# Interface substitutions in a minibinder against a GNAT family N-acetyltransferase

The binder covers a mixed surface of acidic side chains, exposed backbone and hydrophobic patches on the GNAT family N-acetyltransferase of Metabacillus fastidiosus. It has 73 residues and meets this surface mainly through three helices and its C-terminal tail.

Target sequence: MIRKIDLHNEIYPLLELQKKSYAVEAQLINFPNLPPLKDNVLTLQNSGETFIGYFLNDELAGVLSYENNQNILDICRLFVDPVHFRKGIAGALLNYIVKTAPFAKAVVATGSANIPAIHLYKKLGFIIKEQMFIENGLSIVKLELKN

Starting binder: MLEGMTVEEKVKYYARQIKAMARGDYNDEAVREVVLFIYDYDDLEELNRLFNKEFKDDPDAKRLYRKFLRLFN

A model of the two together, with the target as the first chain:
């Protein structure tokens, strides 16, 4: 079941899953200083983002967050509980938001080393529009999907 | 040059760069410096408070700052 996450009543399961999932990403890209690992209850509640969750048997298994501004859908976060990898959860969350949210353009950024995420975005029709170097071993790709 | 500056002074310096980027004055060196500063700082709640104060009446700069926090979605 995919539904909106209540940032007041469901904040702790959300924060716990975010920390677990981004710890895996930090290892994948060899970069420990990811801002989601520094979130607390207040920074998450005040992010300005809308959070949707994928629930399995009433347990939160995956999360997508976004902002919509003037027909631009900014996909801010996409993470899945490591115990539920390879079950199509990230793809289901992306399909849900792309099919239900109004937008002229959807945008997302991710580390160039996050090959699984890039393949998933491309499979859904996103194309790479920009690459940006930060430092040795750390670079970003920005992807877009026009509607 | 930033040695000896308070975090508040550093934030004001980088906030000017983010505002310039929001108006199209974009360069790779400034982007890298801003991102590295943001990512090196441990107290995200305090960092958000300081930057949001600088962007109080500048929604485009605020949006760009938030995008820098999410480069690794």
């Amino acid at each position: 079941m995919i539904r909106k996450i209540d940032l007041h009543n469901e904040i702790y399961p959300l924060l716990e899953l975010q920390k677990k999932s981004y710890a895996v990403e930090a290892q994948l890209i060899n970069f420990p200083n990811l801002p989601p690992l520094k979130d607390n209850v207040l920074t998450l509640q005040n992010s300005g983002e809308t959070f949707i969750g994928y629930f399995l048997n009433d347990e939160l298994a995956g999360v997508l967050s976004y902002e919509n501004n003037q027909n631009i859908l900014d996909i801010c976060r996409l993470f899945v509980d490591p115990v539920h990898f390879r079950k199509g959860i990230a793809g289901a969350l992306l399909n849900y938001i792309v099919k239900t949210a109004p937008f002229a353009k959807a945008v997302v950024a991710t580390g160039s080393a996050n090959i699984p995420a890039i393949h998933l975005y491309k499979k859904l029709g996103f194309i790479i529009k920009e690459q940006m170097f930060i430092e040795n071993g750390l670079s970003i790709v920005k992807l877009e999907l026009k509607n | 040059m930033l040695e000896g500056m308070t975090v508040e002074e550093k934030v004001k310096y980088y906030a000017r760069q983010i505002k310039a980027m929001a108006r199209g004055d974009y360069n790779d060196e400034a982007v890298r410096e801003v991102v590295l500063f943001i990512y090196d700082y441990d107290d995200l709640e305090e960092l958000n408070r300081l930057f949001n104060k600088e962007f109080k009446d500048d929604p485009d700069a605020k949006r760009l700052y938030r995008k820098f926090l999410r480069l690794f979605n």

All structures and binding effects are computed, not measured, and may be mistaken. Each mutant is compared with its parent, the best design so far.

## 1. L36W, I38Y, N73Q

With L36W, I38Y and N73Q, predicted affinity falls sharply. In the parent, Leu36 rests on target Ile134, Ile38 grazes target Lys38, and Asn73 hydrogen-bonds to target Tyr22, Leu78, Ala109 and Tyr121. Larger side chains may not fit, but the mutant cannot be placed reliably, and no single substitution can be blamed.

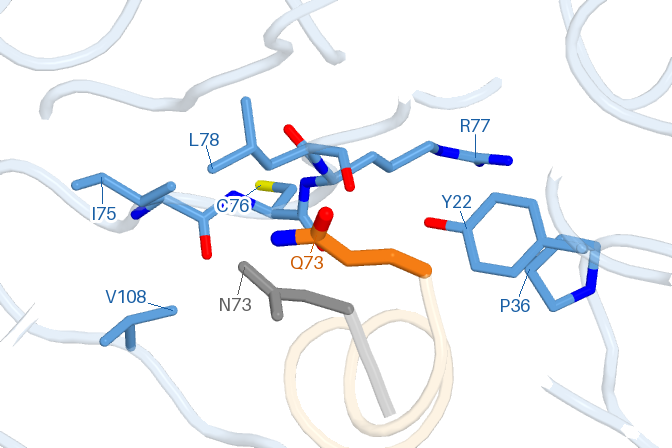
N73Q overlaid on the parent's pose near target Tyr22 and Leu78, with the old side chain gray, the new orange and target residues blue. The close-ups each come from a single predicted structure, whose polar contacts are dashed; some don't hold up in repeat predictions, and the text doesn't count them.

## 2. R70A

R70A is computed to be strongly unfavorable. The parent's Arg70 forms salt bridges with target Glu49 and Glu67 and lies against Cys76. Alanine offers neither charge nor reach, which probably explains why no dependable binding mode emerges.

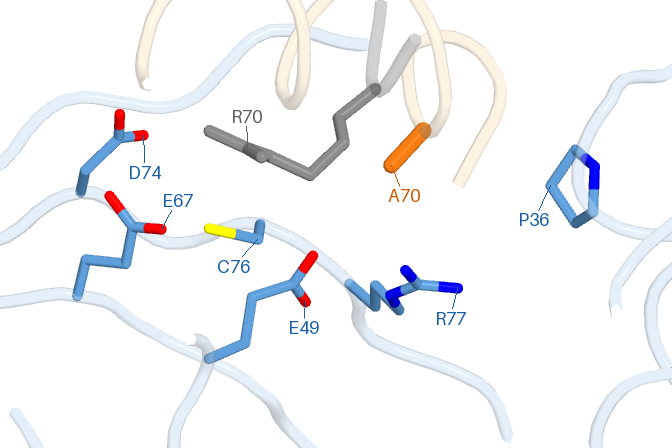
R70A beside target Glu49, Glu67 and Cys76.

## 3. V35I, Y41D, R66D

The V35I, Y41D, R66D mutant is expected to be a much weaker binder. In the parent, Val35 touches target Ile134, the Tyr41 backbone bonds to target Lys38, and Arg66 pairs with target Glu67. The new placement is uncertain, but an acidic surface plausibly repels the added aspartates.

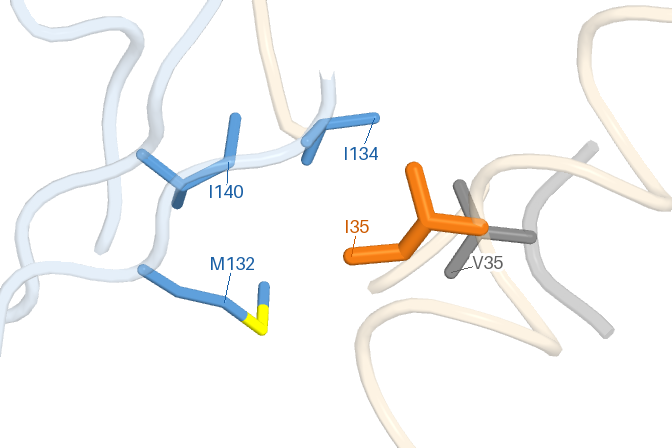
V35I near target Met132, Ile134 and Ile140.

## 4. E45S, L69I, R70H

Predicted affinity falls with E45S, L69I and R70H. Binder Ser45 loses glutamate's hydrogen bond to target Asn40 and most of its packing, while Ile69 keeps contact with target Pro35. Binder His70 gives up both salt bridges and leans on target Arg77. The binder also shifts, so the cost cannot be assigned to one position.

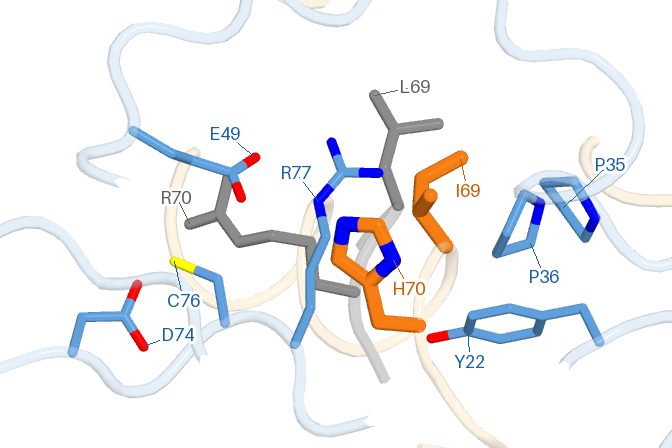
R70H and L69I near target Pro35, Glu49 and Arg77.

## 5. K67Q

K67Q is computed to be favorable, and this mutant becomes the parent. In helix 4, Lys67 only brushes target Asp74, whereas Gln67 settles against target Ala109. A neutral amide may suit this strand surface better than a poorly paired charge. Binder Tyr26 and Arg63 also gain packing on target Met132 and Asp74, respectively, although some contacts elsewhere lapse.

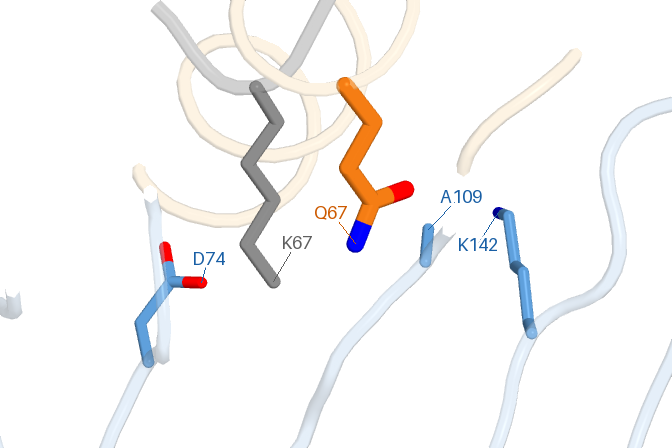
K67Q among target Asp74, Ala109 and Lys142.

## 6. V31K

V31K is expected to give a weaker binder. In helix 2, Val31 lightly touches target Met132 through Ile134; Lys31 lies along Met132 and forms a salt bridge with target Glu130. Binder Tyr26 loses those same two partners, suggesting that the new pairing displaces a more useful one.

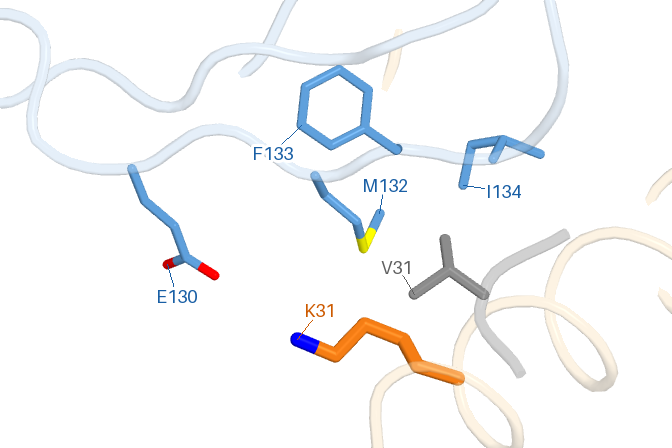
V31K beside target Glu130 and Met132.

## 7. V35I

V35I alone leaves predicted affinity essentially unchanged. Both side chains rest on target Ile134, so the extra methyl group appears tolerated without adding a partner.

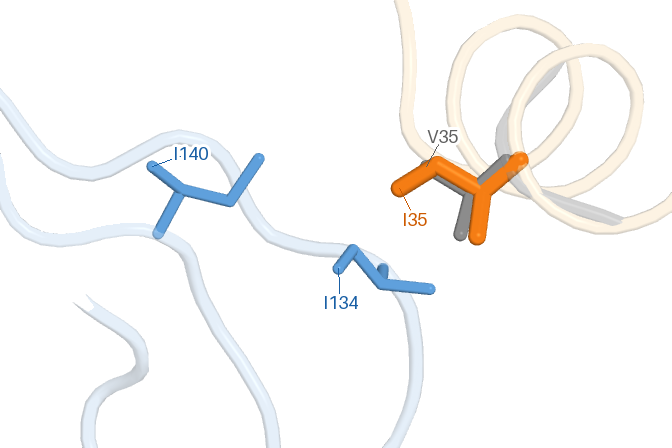
V35I beside target Ile134 and Ile140.

## 8. V35I, R66I, F72L

Combining V35I, R66I and F72L makes predicted affinity fall steeply. The parent's Arg66 bridges to target Glu67 and Asp74, and its Phe72 nestles among target Ile29, Phe31, Leu34 and Leu138. No trustworthy complex is obtained. Since V35I is tolerated alone, the lost charge or aromatic ring is the likelier cause.

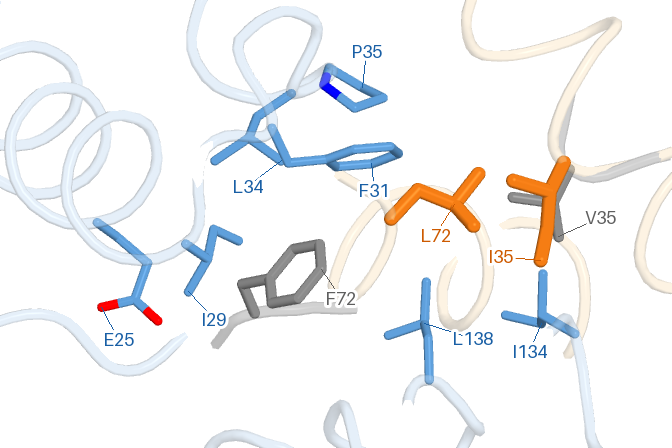
F72L and V35I overlaid on the parent's pose, near target Ile29, Leu34 and Ile134.

## 9. V31K, D40Y, Y41F

Together, V31K, D40Y and Y41F are computed to be roughly neutral. Unlike Asp40, binder Tyr40 reaches target Phe31, Asn33 and Glu135, while Phe41 preserves the backbone bond to target Lys38. Binder Lys31 again takes Tyr26's partners and now approaches the like charge of target Lys142. Gains and losses may cancel in the shifted complex.

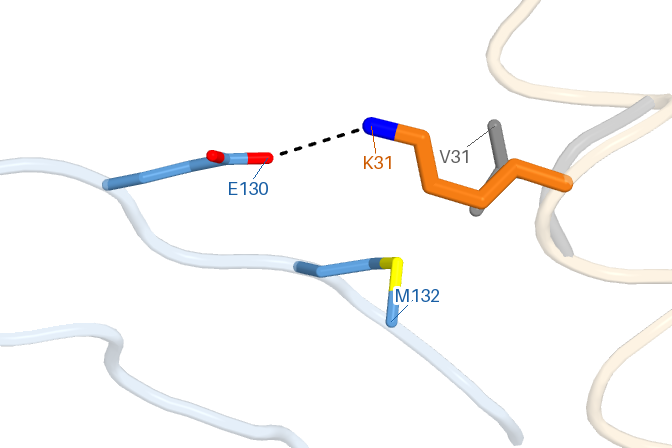
V31K near target Glu130 and Met132, with the parent overlaid on the new pose.

## 10. V31W, R32N, N73R

A far weaker binder is expected from V31W, R32N and N73R. Binder Trp31 covers target Met132 and Ile134, and Arg73 replaces a loosely held asparagine and pairs with target Asp74. However, binder Asn32 lacks arginine's salt bridge to target Glu135, and binder Arg63 loses its packing on Asp74. The bulky additions may disturb more than they contribute.

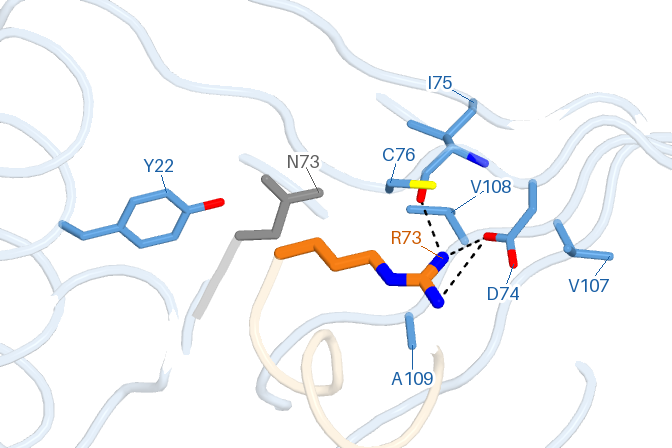
N73R near target Asp74, Ile75 and Cys76.

## 11. Y26K, Y39F, Y41F

The set Y26K, Y39F and Y41F is computed to be unfavorable. Both phenylalanines retain the tyrosines' contacts, including backbone bonds to target Lys38. Binder Lys26 touches target Glu130 but loses the hydrogen bond to it and the packing on Met132, making this substitution the leading suspect, though it is not isolated.

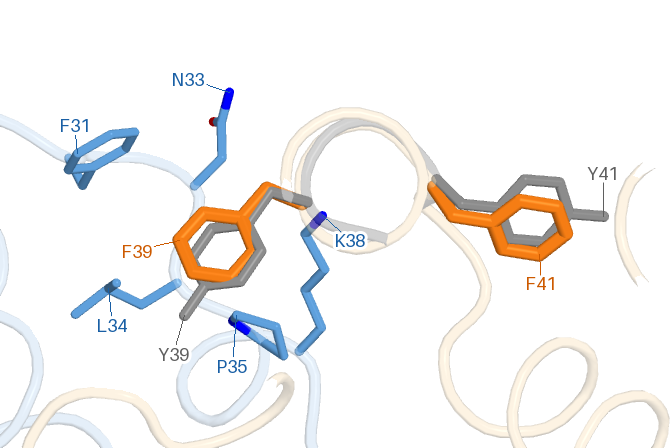
Y39F and Y41F near target Phe31, Pro35 and Lys38.

## 12. D58S

Predicted affinity holds about level with D58S. Neither side chain at this binder loop position engages the target steadily, consistent with the lack of effect.

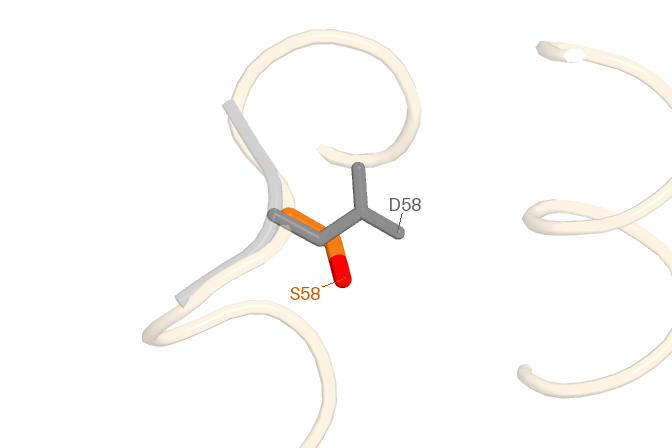
D58S, with no target residue near enough to draw.

## 13. Y39W, F68L, F72E

The Y39W, F68L, F72E mutant is expected to bind about as well as the parent. Binder Trp39 adds contact with target Leu138, while Leu68 keeps target Ile140 but loses Met132. Binder Glu72 leaves the hydrophobic cluster for the like-charged target Glu25, and its backbone bonds to target Tyr22. The new contacts may offset these apparent costs.

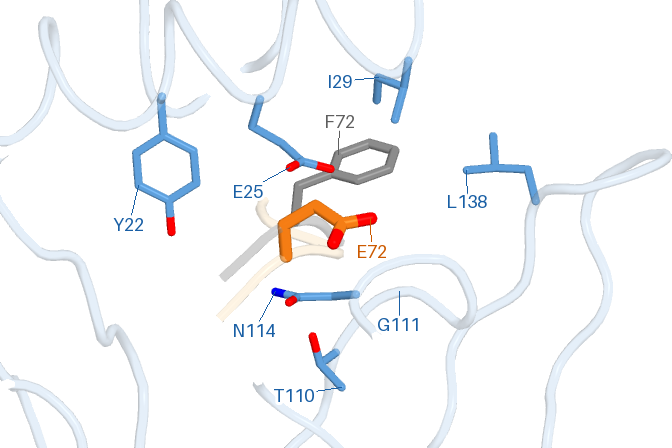
F72E near target Tyr22, Glu25 and Ile29.

## 14. R66L, Q67K, F68Q

R66L, Q67K and F68Q are together computed to be highly unfavorable. They remove helix 4's salt bridges to target Glu67 and Asp74, reverse K67Q, and put a polar amide where a ring covers target Met132 and Ile140. Any of these could matter, and the mutant's placement is unresolved.

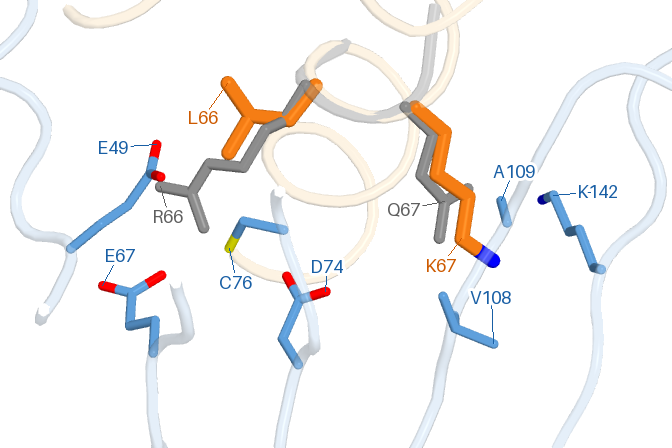
R66L and Q67K overlaid on the parent's pose, near target Glu67, Asp74 and Ala109.

## 15. M21Q, L64Y, L71M

Predicted affinity falls greatly with M21Q, L64Y and L71M. The parent's Leu64 and, faintly, Met21 touch target Met132; neither replacement holds a steady contact. Binder Met71 reaches Met132 instead of Ile134, and its backbone bond moves from target Gly111 to Thr110. The hydrophobic patch may be less well fitted as a result.

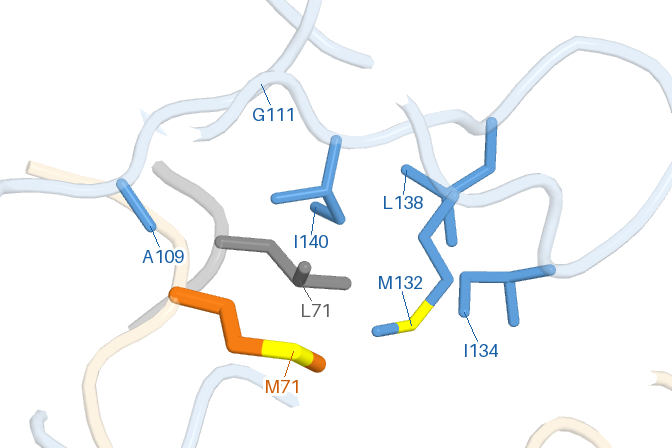
L71M among target Gly111, Met132, Ile134 and Ile140.

## 16. V35I, D40Y, R70H

With V35I, D40Y and R70H, predicted affinity rises, and all three pass into the new parent. Binder Ile35 stays on target Ile134, and Tyr40 adds packing against target Phe31 and Asn33. Binder His70 gives up the salt bridge to target Glu49 but bonds to the Cys76 backbone and probably eases repulsion from Arg77. Each substitution also occurs in an earlier mutant with no predicted gain, so the credit belongs to the combination.

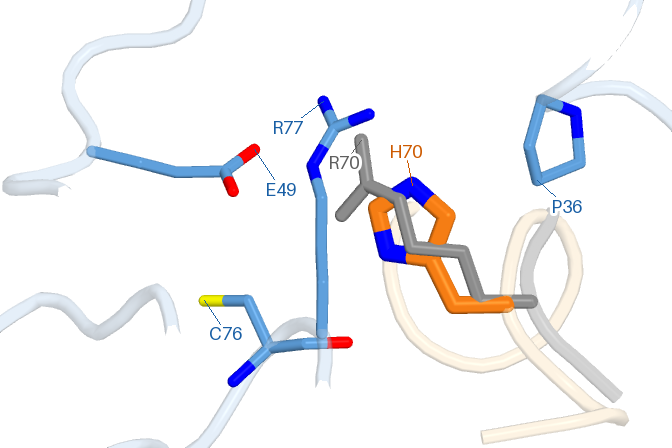
R70H near target Glu49, Cys76 and Arg77.

## 17. L2T, V31K, Y41F

L2T, V31K and Y41F bring no clear change in predicted affinity. Binder position 2 makes no lasting contact, and Phe41 keeps the backbone bond to target Lys38. Binder Lys31 again supplants Tyr26 at target Glu130 and Met132, perhaps balanced by Tyr40 bonding to target Glu135.

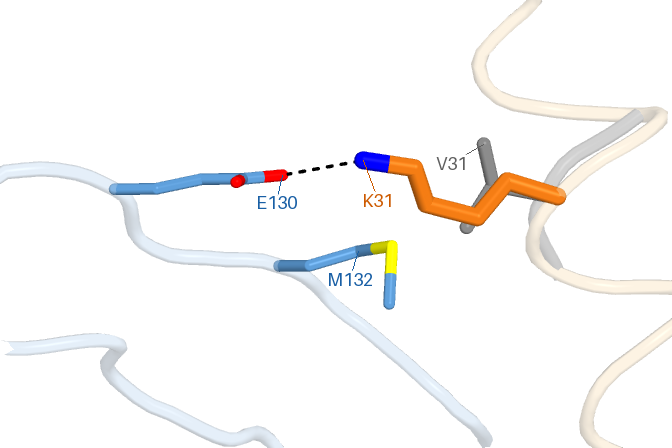
V31K beside target Glu130 and Met132, with the parent superposed on the new pose.

## 18. V31K, V34A, A61G

The V31K, V34A, A61G mutant is expected to roughly match the parent. Binder positions 34 and 61 have no stable target partners before or after. Binder Lys31 pairs with target Glu130 at Tyr26's expense, apparently an exchange with no net benefit.

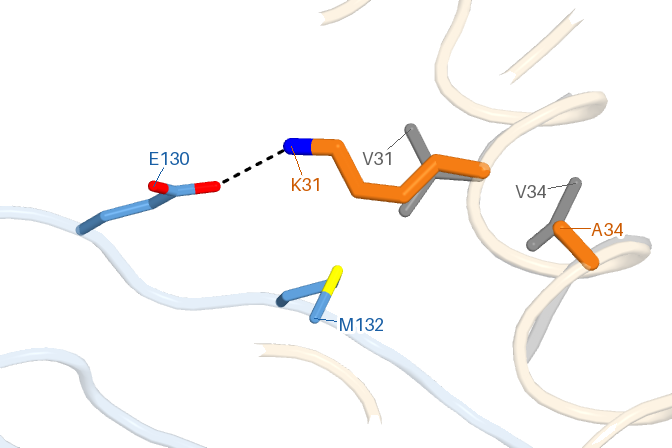
V31K and V34A with target Glu130 and Met132, the parent overlaid on the new pose.

## Final design and target preferences

The best design is mutant 16, which carries V35I, D40Y, K67Q and R70H. It has a confidently modelled interface and is expected to be a stronger binder than the starting design.

Final sequence: MLEGMTVEEKVKYYARQIKAMARGDYNDEAVREVILFIYYYDDLEELNRLFNKEFKDDPDAKRLYRQFLHLFN

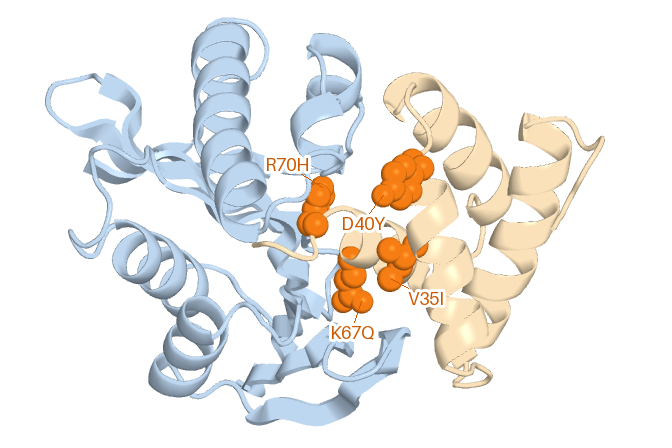
The final complex, with the target pale blue, the binder pale orange and the substituted side chains as orange spheres.

The predictions favor arginines at binder positions 63 and 66, facing the acidic patch of target Glu67 and Asp74, with neutral glutamine at binder position 67. They also favor nonpolar coverage of target Met132, Ile134 and Ile140 by binder Ile35, Leu64, Phe68 and Leu71, and aromatic rings at binder positions 39 and 40 against target Phe31. Binder Tyr26 supplies both a hydrogen bond and packing. In the tail, position 70 appears to need a sizeable polar side chain, either arginine or, in the final combination, histidine, and a compact asparagine suits position 73.

The predictions argue against truncating binder Arg70 and, on the evidence of combined substitutions only, against replacing Arg66 or enlarging Asn73. Lysine at binder position 31 never raises predicted affinity, a reminder that a new salt bridge may be worth little when it displaces existing contacts.